# Mutating a helical minibinder against an archaeal Roadblock/LAMTOR2 protein

The target, an archaeal Roadblock/LAMTOR2 domain-containing protein: MVTTKEMLDKILSDLESAGGVELSAIVSRHGLLMVSTESGILSSEAFAALTATLYMSAESTTTRLSDEVPKSIIVETGTKHVVTVEAGPKALLVVLADNAGSLGLILNDMKSASEKIAKIL

The starting binder, 69 residues long: NKEIDDLEDDLDMYDRQREILVRALKLVEKKNKENGGKEEWSIDALTGQIDSIDKGYKHTARRLKKALQ

Folding the sequences together gives this model.
């Protein structure tokens, strides 16, 4: 028997196997950490809460400007992309990726993973 | 009225964000006691965001009150 956590773990493992993804996490829209592939900062309650509030602020902004919700939030640093997408009505998928990789492929992989997550949750 | 609707939406957003951050802060504070104070970064980050939200809420609430007059 495969548990919900095991199914979500598999989705994140597959996402990281596709290349370019260093770390990934699933966070509830209410700021609870659900699953992470790493036990450091991505597995912290603070990270989960900060991610959820960031997404909420972005959603408010895009709704105000164009009556739309975000497809993704992309934060670029000097070496990394931090990408957040919706994963159904209850969750968010977050990825840390190196800037050198293909952002387009990472976004496409995240879309596939988020659809799988939405079906489980 | 779009201005009033926007202000009400902002207050609702601040309330929901505050709930998320306060819940996380309570959990992190408990963990901090249990692990000898190793959650200082998380406490500082959450507290700072809560303070920022409280200021935004107060400002927005004043604007809403004025807009309804």
């Amino acid at each position: 028997m495969v548990t919900t956590k095991e199914m979500l773990d598999k989705i994140l493992s597959d996402l990281e196997s596709a290349g370019g993804v260093e770390l990934s996490a699933i966070v509830s829209r209410h700021g609870l950490l659900m699953v992470s592939t790493e036990s450091g900062i991505l597995s912290s309650e603070a990270f989960a809460a900060l991610t959820a509030t960031l997404y909420m602020s972005a959603e408010s902004t895009t709704t105000r400007l164009s009556d739309e919700v975000p497809k993704s939030i992309i934060v670029e640093t000097g070496t990394k992309h931090v990408v957040t997408v919706e994963a159904g009505p209850k969750a968010l998928l977050v990825v840390l990726a190196d800037n050198a990789g293909s952002l387009g492929l990472i976004l496409n992989d995240m879309k596939s993973a988020s659809e799988k997550i939405a079906k489980i949750l | 009225n779009k201005e009033i609707d926007d202000l009400e939406d902002d207050l609702d957003m601040y309330d929901r964000q505050r709930e998320i951050l306060v819940r996380a802060l309570k959990l992190v504070e408990k963990k901090n006691k249990e692990n000898g104070g190793k959650e200082e970064w998380s406490i500082d980050a959450l507290t700072g965001q809560i303070d920022s939200i409280d200021k935004g809420y107060k400002h927005t609430a004043r604007r809403l009150k004025k807009a309804l007059q």

The site on the target is mostly helical. A46, A49, L50, T53 and M56 form a largely nonpolar patch, with E45 at one end and S57, S60 and R64 at the other. Loops add H30, G31, L32, I41, L42 and S43. The binder lays its first helix along this surface, while its second reaches the target's A46 and L50.

All structures and outcomes here come from a structure prediction model, so real binding may differ. Every mutation is in the binder, and each mutant is built on and compared with the incumbent, the best design so far.

## Q17L and A24L

In the first helix, Q17 lies against the target's T53 and M56 and hydrogen-bonds to its S57 and the backbone of T53. A24 only grazes the target's E45 and A49. Making both leucine is expected to hurt, and the starting design stays. The mutant has no reliable placement on the target. Leucine cannot make glutamine's hydrogen bonds and needs more room than alanine, so either mutation could be responsible.

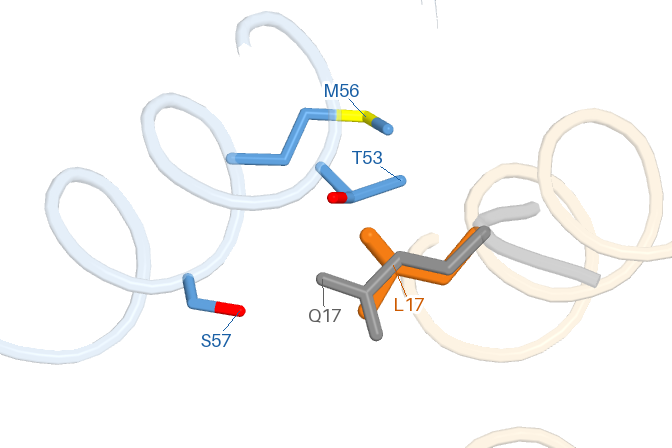
Q17L beside the target's T53, M56 and S57, with the old side chain gray, the new one orange and target residues blue. Each close-up shows one of several predicted models, with close polar atoms joined by dashes; the text follows the consensus of the predictions, so the two can differ.

## K2Q and L27W

K2 has no lasting contact with the target, while L27, further along the first helix, rests on the target's E45. The mutant scores below the incumbent and is dropped. Its position on the target is uncertain. A bulky indole at the interface is the likelier culprit, although the two mutations are not separated.

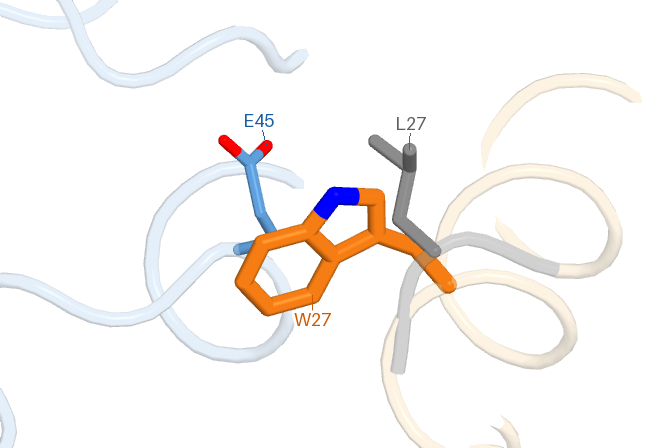
L27W beside the target's E45.

## I20L and L21I

These first-helix neighbours both cover the target's A49 and T53, and I20 also reaches its H30. When they exchange side chains, predicted binding is weaker, so neither mutation is kept. No dependable binding mode emerges. Since the two residues are isomers, shape probably matters here: isoleucine branches closer to the backbone than leucine does.

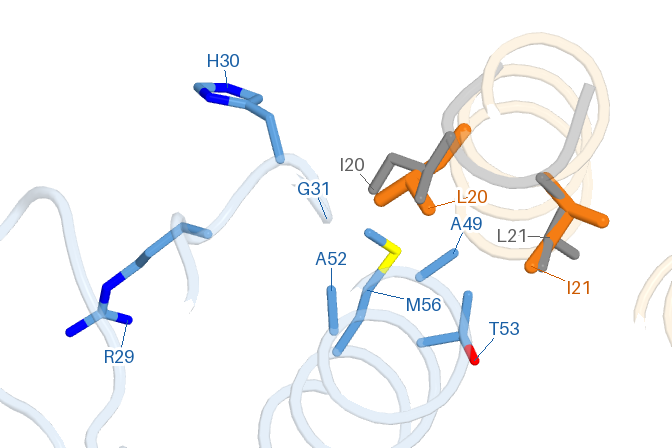
I20L and L21I with the target's H30, A49, T53 and nearby residues.

## D10G and M13P

Early in the first helix, D10 forms a salt bridge with the target's R64, and M13 leans on its M56. Glycine and proline here are predicted to be harmful and are discarded. The model cannot dock this mutant with confidence. Glycine removes the charge, proline removes a backbone hydrogen-bond donor, and both tend to destabilize a helix.

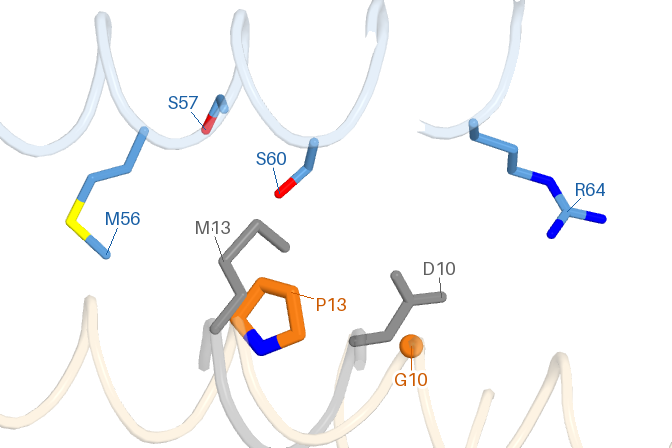
D10G and M13P with the target's M56, S57, S60 and R64.

## A45L and L46H

On the second helix, the binder's A45 brushes the target's L50, and L46 sits on the target's A46. With leucine and histidine in their places, the modelled interface deteriorates and the incumbent holds. There is no trustworthy complex to inspect, but a polar imidazole is plausibly a poor partner for an alanine methyl group.

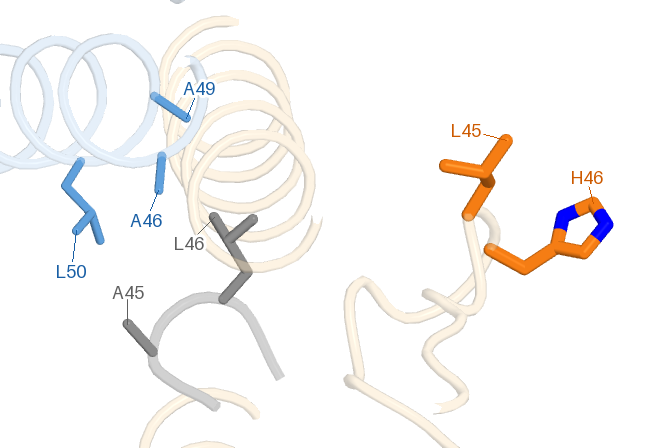
A45L and L46H laid onto the earlier design's pose, beside the target's A46, A49 and L50.

## Q17M and A45L

Methionine replaces the glutamine that bonds to the target's T53 and S57, and leucine again replaces the alanine near its L50. The pair is expected to hurt and is not adopted. Placement is again uncertain. Methionine, like leucine, lacks a polar tip for the serine, though A45L has now appeared in two weaker mutants and may share the blame.

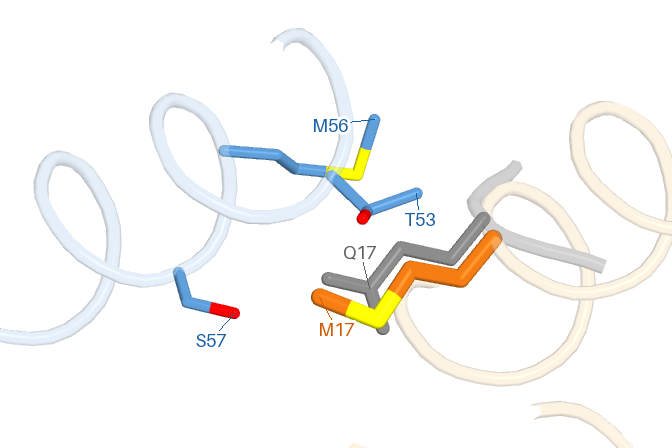
Q17M beside the target's T53, M56 and S57.

## L21R and L27N

Two first-helix leucines become polar: L21, which covers the target's A49 and T53, and L27, which meets its E45. This mutant scores below the starting design, which remains the incumbent. The prediction settles on no convincing arrangement. Pressing a charged arginine against a mostly nonpolar patch would be costly, but L27N could also contribute.

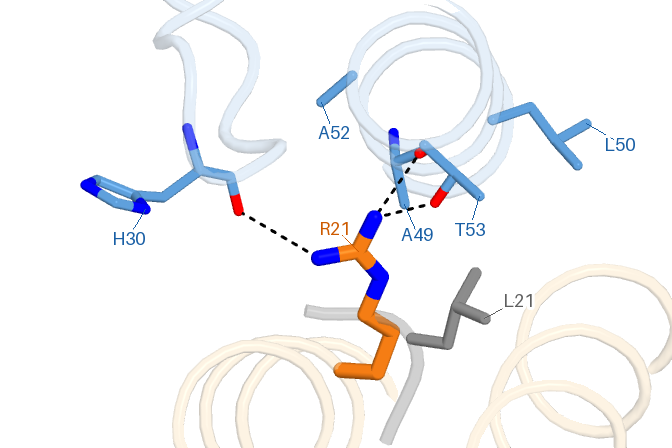
L21R with the target's A49, L50, T53 and nearby residues.

## R16M and Q17K

R16 lies against the target's M56, next to Q17 and its hydrogen bonds to the target's T53 and S57. With methionine and lysine, predicted binding is stronger, and this mutant becomes the incumbent.

M16 keeps the contact with the target's M56. K17 still lies across the target's T53 and M56 and bonds to S57, although the backbone bond is gone. Lysine offers a nonpolar stem and a donor at its tip, which leucine and methionine at 17 could not combine. M16 may also suit the target's methionine better than arginine did, so the credit cannot be assigned.

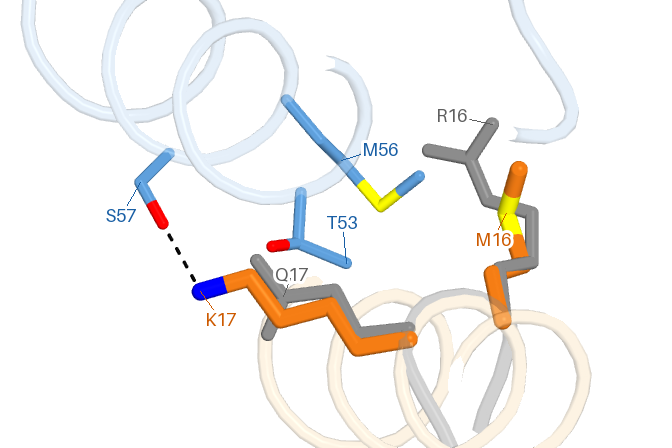
R16M and Q17K with the target's T53, M56 and S57.

## A24M and L46E

A24 is in light contact with the target's E45 and A49, and L46 rests on its A46. Introducing methionine and glutamate is predicted to be very harmful, and both are rejected. The binder no longer has a well-defined position. Crowding at 24 and a charge against nonpolar surface at 46 would each fit the earlier mutants at these positions.

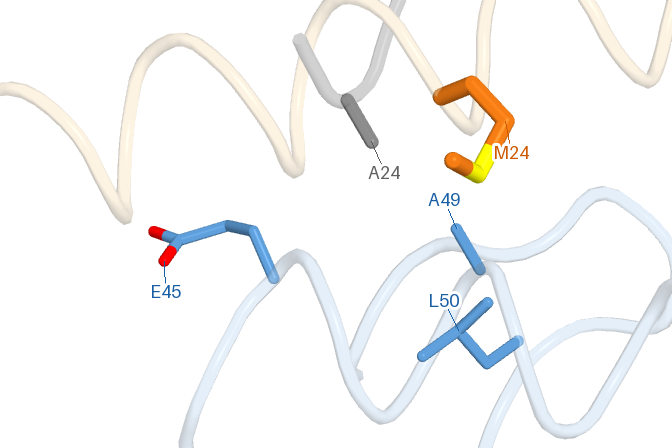
A24M laid onto the earlier design's pose, beside the target's E45, A49 and L50.

## E34A and E40K

Neither E34, in the first helix, nor E40, in the second, touches the target consistently. Changing them is predicted to be harmless but brings no gain, so the incumbent stays. The new residues make no stable contact either, which may be why a sizeable shift in charge matters so little.

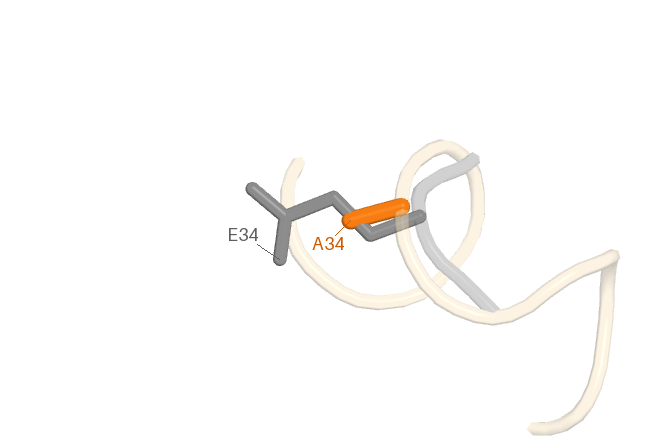
E34A, with no target residue close enough to be drawn.

## D6Y and H59D

D6, near the start of the first helix, engages the target's R64 through packing, a salt bridge and a backbone hydrogen bond. H59, on the second helix, has no regular target partner. This pair is expected to help and is carried forward.

Y6 gives up the salt bridge but keeps the packing and backbone bond, while D59 remains out of contact. An aromatic ring can lie favorably against arginine, and D10 still supplies a countercharge. An indirect effect of H59D is also possible.

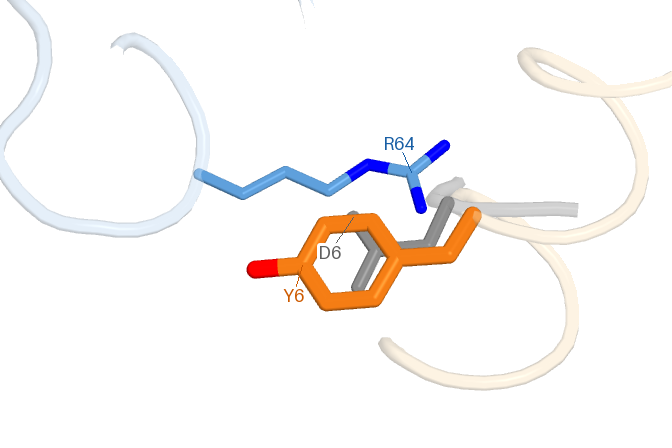
D6Y beside the target's R64.

## I53V and G56S

I53 and G56 are second-helix residues without persistent target contacts. The mutant scores above the incumbent and replaces it. V53 and S56 gain no such contacts, so the interface does not explain the result. Replacing a glycine may steady the helix, but that is conjecture.

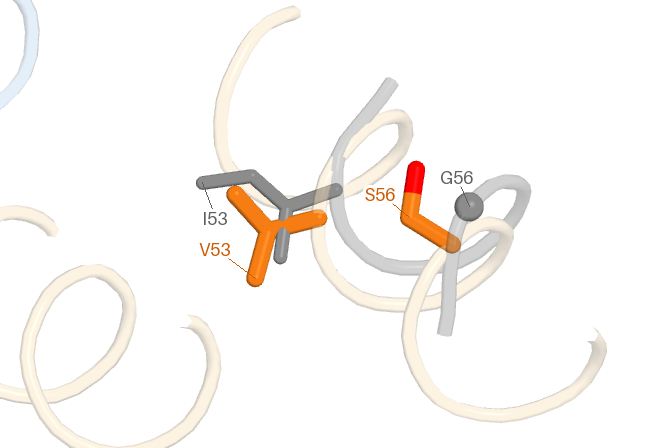
I53V and G56S, with no target residue near enough to be drawn.

## K38D and E39A

In the loop between the binder's helices, K38 skims the target's I41, while E39 touches its S43 and hydrogen-bonds to that residue's backbone. With aspartate and alanine, predicted binding is about the same, and the mutations are not kept. Both positions lose their contacts, and the binder's L46 loses one with the target's L50. Apparently these interactions add little on balance.

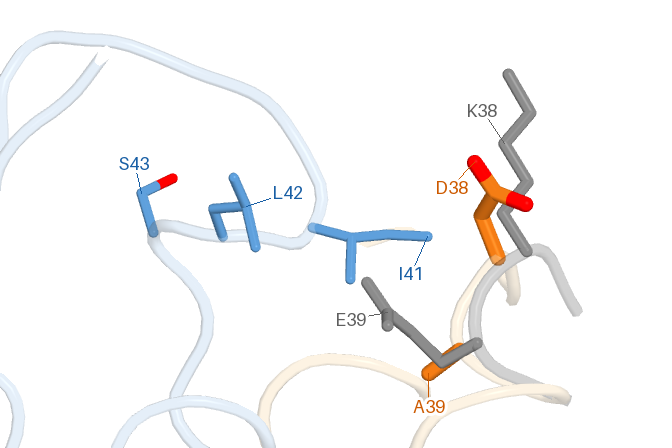
K38D and E39A with the target's I41, L42 and S43.

## Q49A and K66V

On the second helix, Q49 lies against the target's L50, whereas K66 makes no sustained contact. The modelled interface improves with alanine and valine, giving a new incumbent. The binder's A49 only just reaches the target's L50, and V66 stays clear. Taking a polar amide away from a leucine may be favorable, though K66V could matter too.

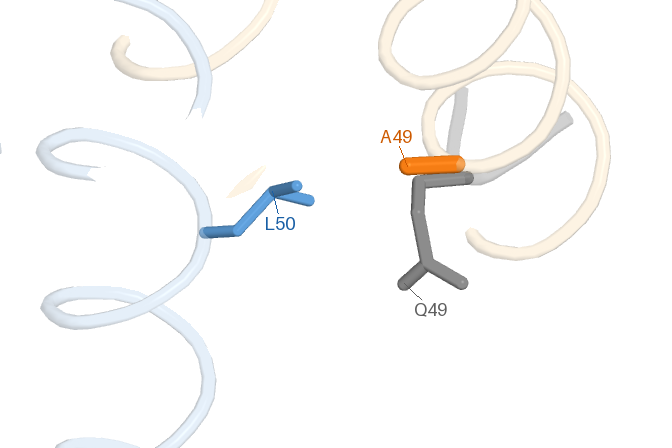
Q49A beside the target's L50.

## W41K and K65A

W41, early in the second helix, packs against the target's I41 and S44. K65, near its far end, has no stable partner on the target. The two mutations are predicted to be helpful and are retained.

K41 keeps the contact with the target's I41 but not S44, and A65 makes none. The binder's S42 gains a hydrogen bond to the backbone of the target's S43. A slimmer side chain may let this end of the helix settle closer, although W41K is not tested alone.

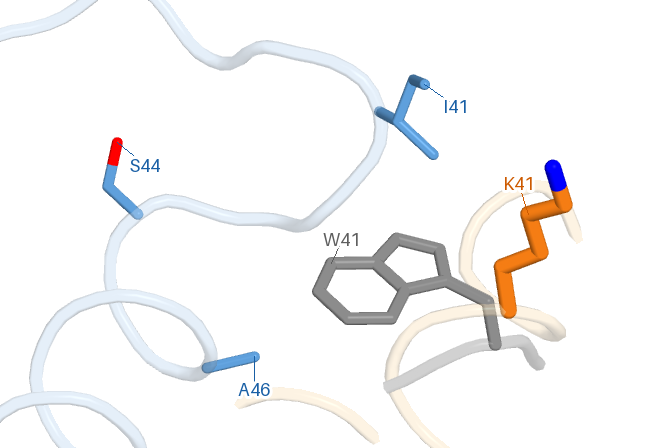
W41K with the target's I41, S44 and A46.

## L21I and A24L

In the incumbent, L21 rests on the target's T53, and A24 still just meets its E45 and A49. With isoleucine and leucine, predicted binding is much weaker, and the incumbent stands.

L24 now presses on the target's A46, A49 and L50, I21 hardly reaches T53, and the binder shifts. Its D10 and M13 pick up the target's S60, and M16 picks up the target's H30. However, K31 loses a salt bridge to the target's E45, S42 its bond to the target's S43, and L46 its contact with the target's A46. The larger residue at 24 probably wedges the binder out of place, though L21I has also appeared only in weaker mutants.

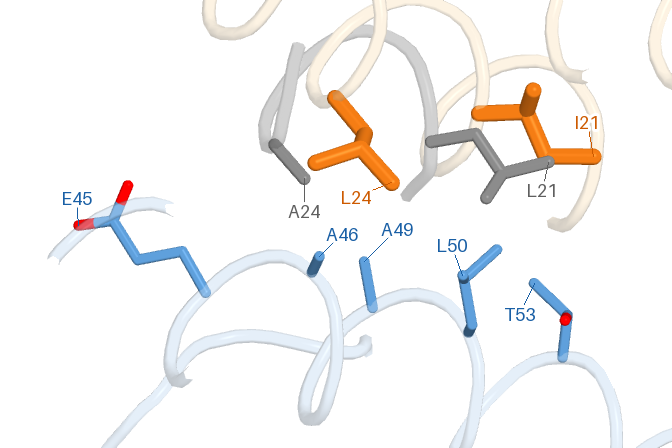
L21I and A24L with the target's E45, A46, A49, L50 and T53.

## K30A and K58A

These lysines, one on each helix, have no enduring contact with the target. The double alanine mutant scores level with the incumbent and is set aside. Neither alanine engages the target, suggesting that these charges contribute little to recognition.

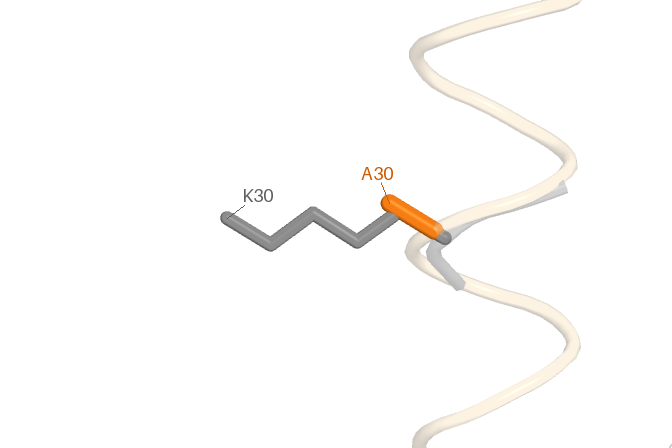
K30A, with no target residue close enough to be drawn.

## I20A and R23N

In the first helix, I20 lies against the target's H30, G31 and A49, and R23 hydrogen-bonds to the backbone of that histidine. Shortening both is expected to make little difference, and the incumbent is retained. A20 makes only glancing contacts and N23 has no consistent partner, but L21 regains the target's A49, which may compensate. This tolerance hints that L21I was the more costly half of the earlier exchange with position 20.

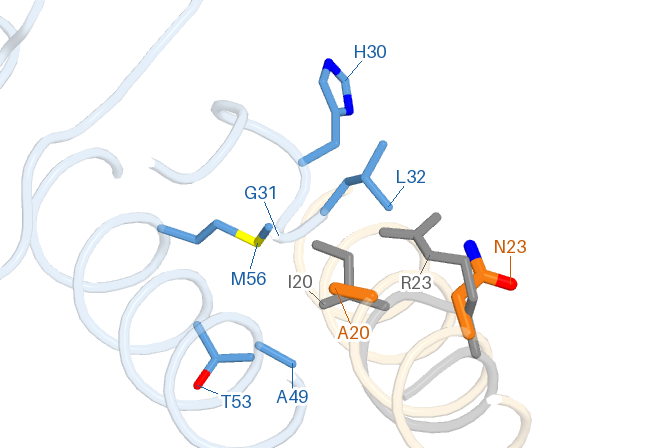
I20A and R23N with the target's H30, G31, A49 and nearby residues.

## The final design

The best design overall comes from the W41K and K65A step: NKEIDYLEDDLDMYDMKREILVRALKLVEKKNKENGGKEEKSIDALTGAIDSVDKSYKDTARRLAVALQ

It also carries D6Y, R16M, Q17K, Q49A, I53V, G56S, H59D and K66V. It scores far above the starting design, and its interface is predicted with confidence.

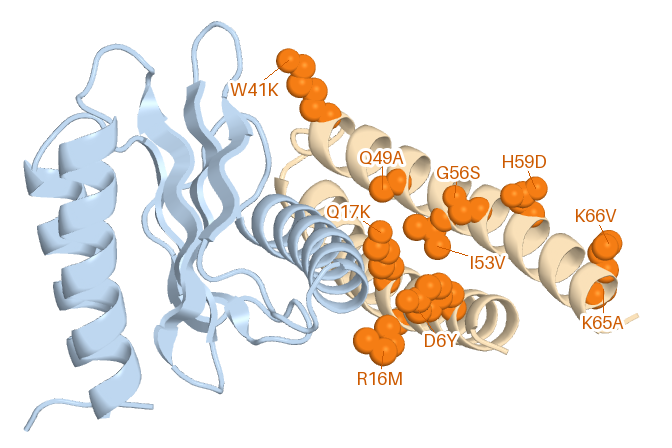
The whole final complex, with the target pale blue, the binder pale orange and side chains that differ from the start as orange spheres.

## What this target wants from a binder

The predictions favor an intact first helix that presents nonpolar side chains to the middle of the site. M13 and M16 cover the target's M56, and L21 covers its T53. Position 17 does best with lysine, whose stem crosses both target residues and whose tip bonds to the target's S57. The target's R64 is well served by an aromatic residue at 6 and an acid at 10.

At the other end, the models favor alanine at 24, leucine at 46 against the target's A46 and L50, and a small residue at 49. K31 pairs with the target's E45, K41 lies on its I41, and S42 bonds to the backbone of its S43. The contacts of I20, R23 and the binder's loop appear more negotiable.

The predictions argue against bulk at 24, polar or charged residues at 46, isoleucine or arginine at 21, a purely nonpolar residue at 17, and helix breakers at 10 and 13. Mutants that replace L27 or enlarge the binder's A45 also score lower. Because every mutation came with a partner, these preferences are inferences, firmest where several mutants agree.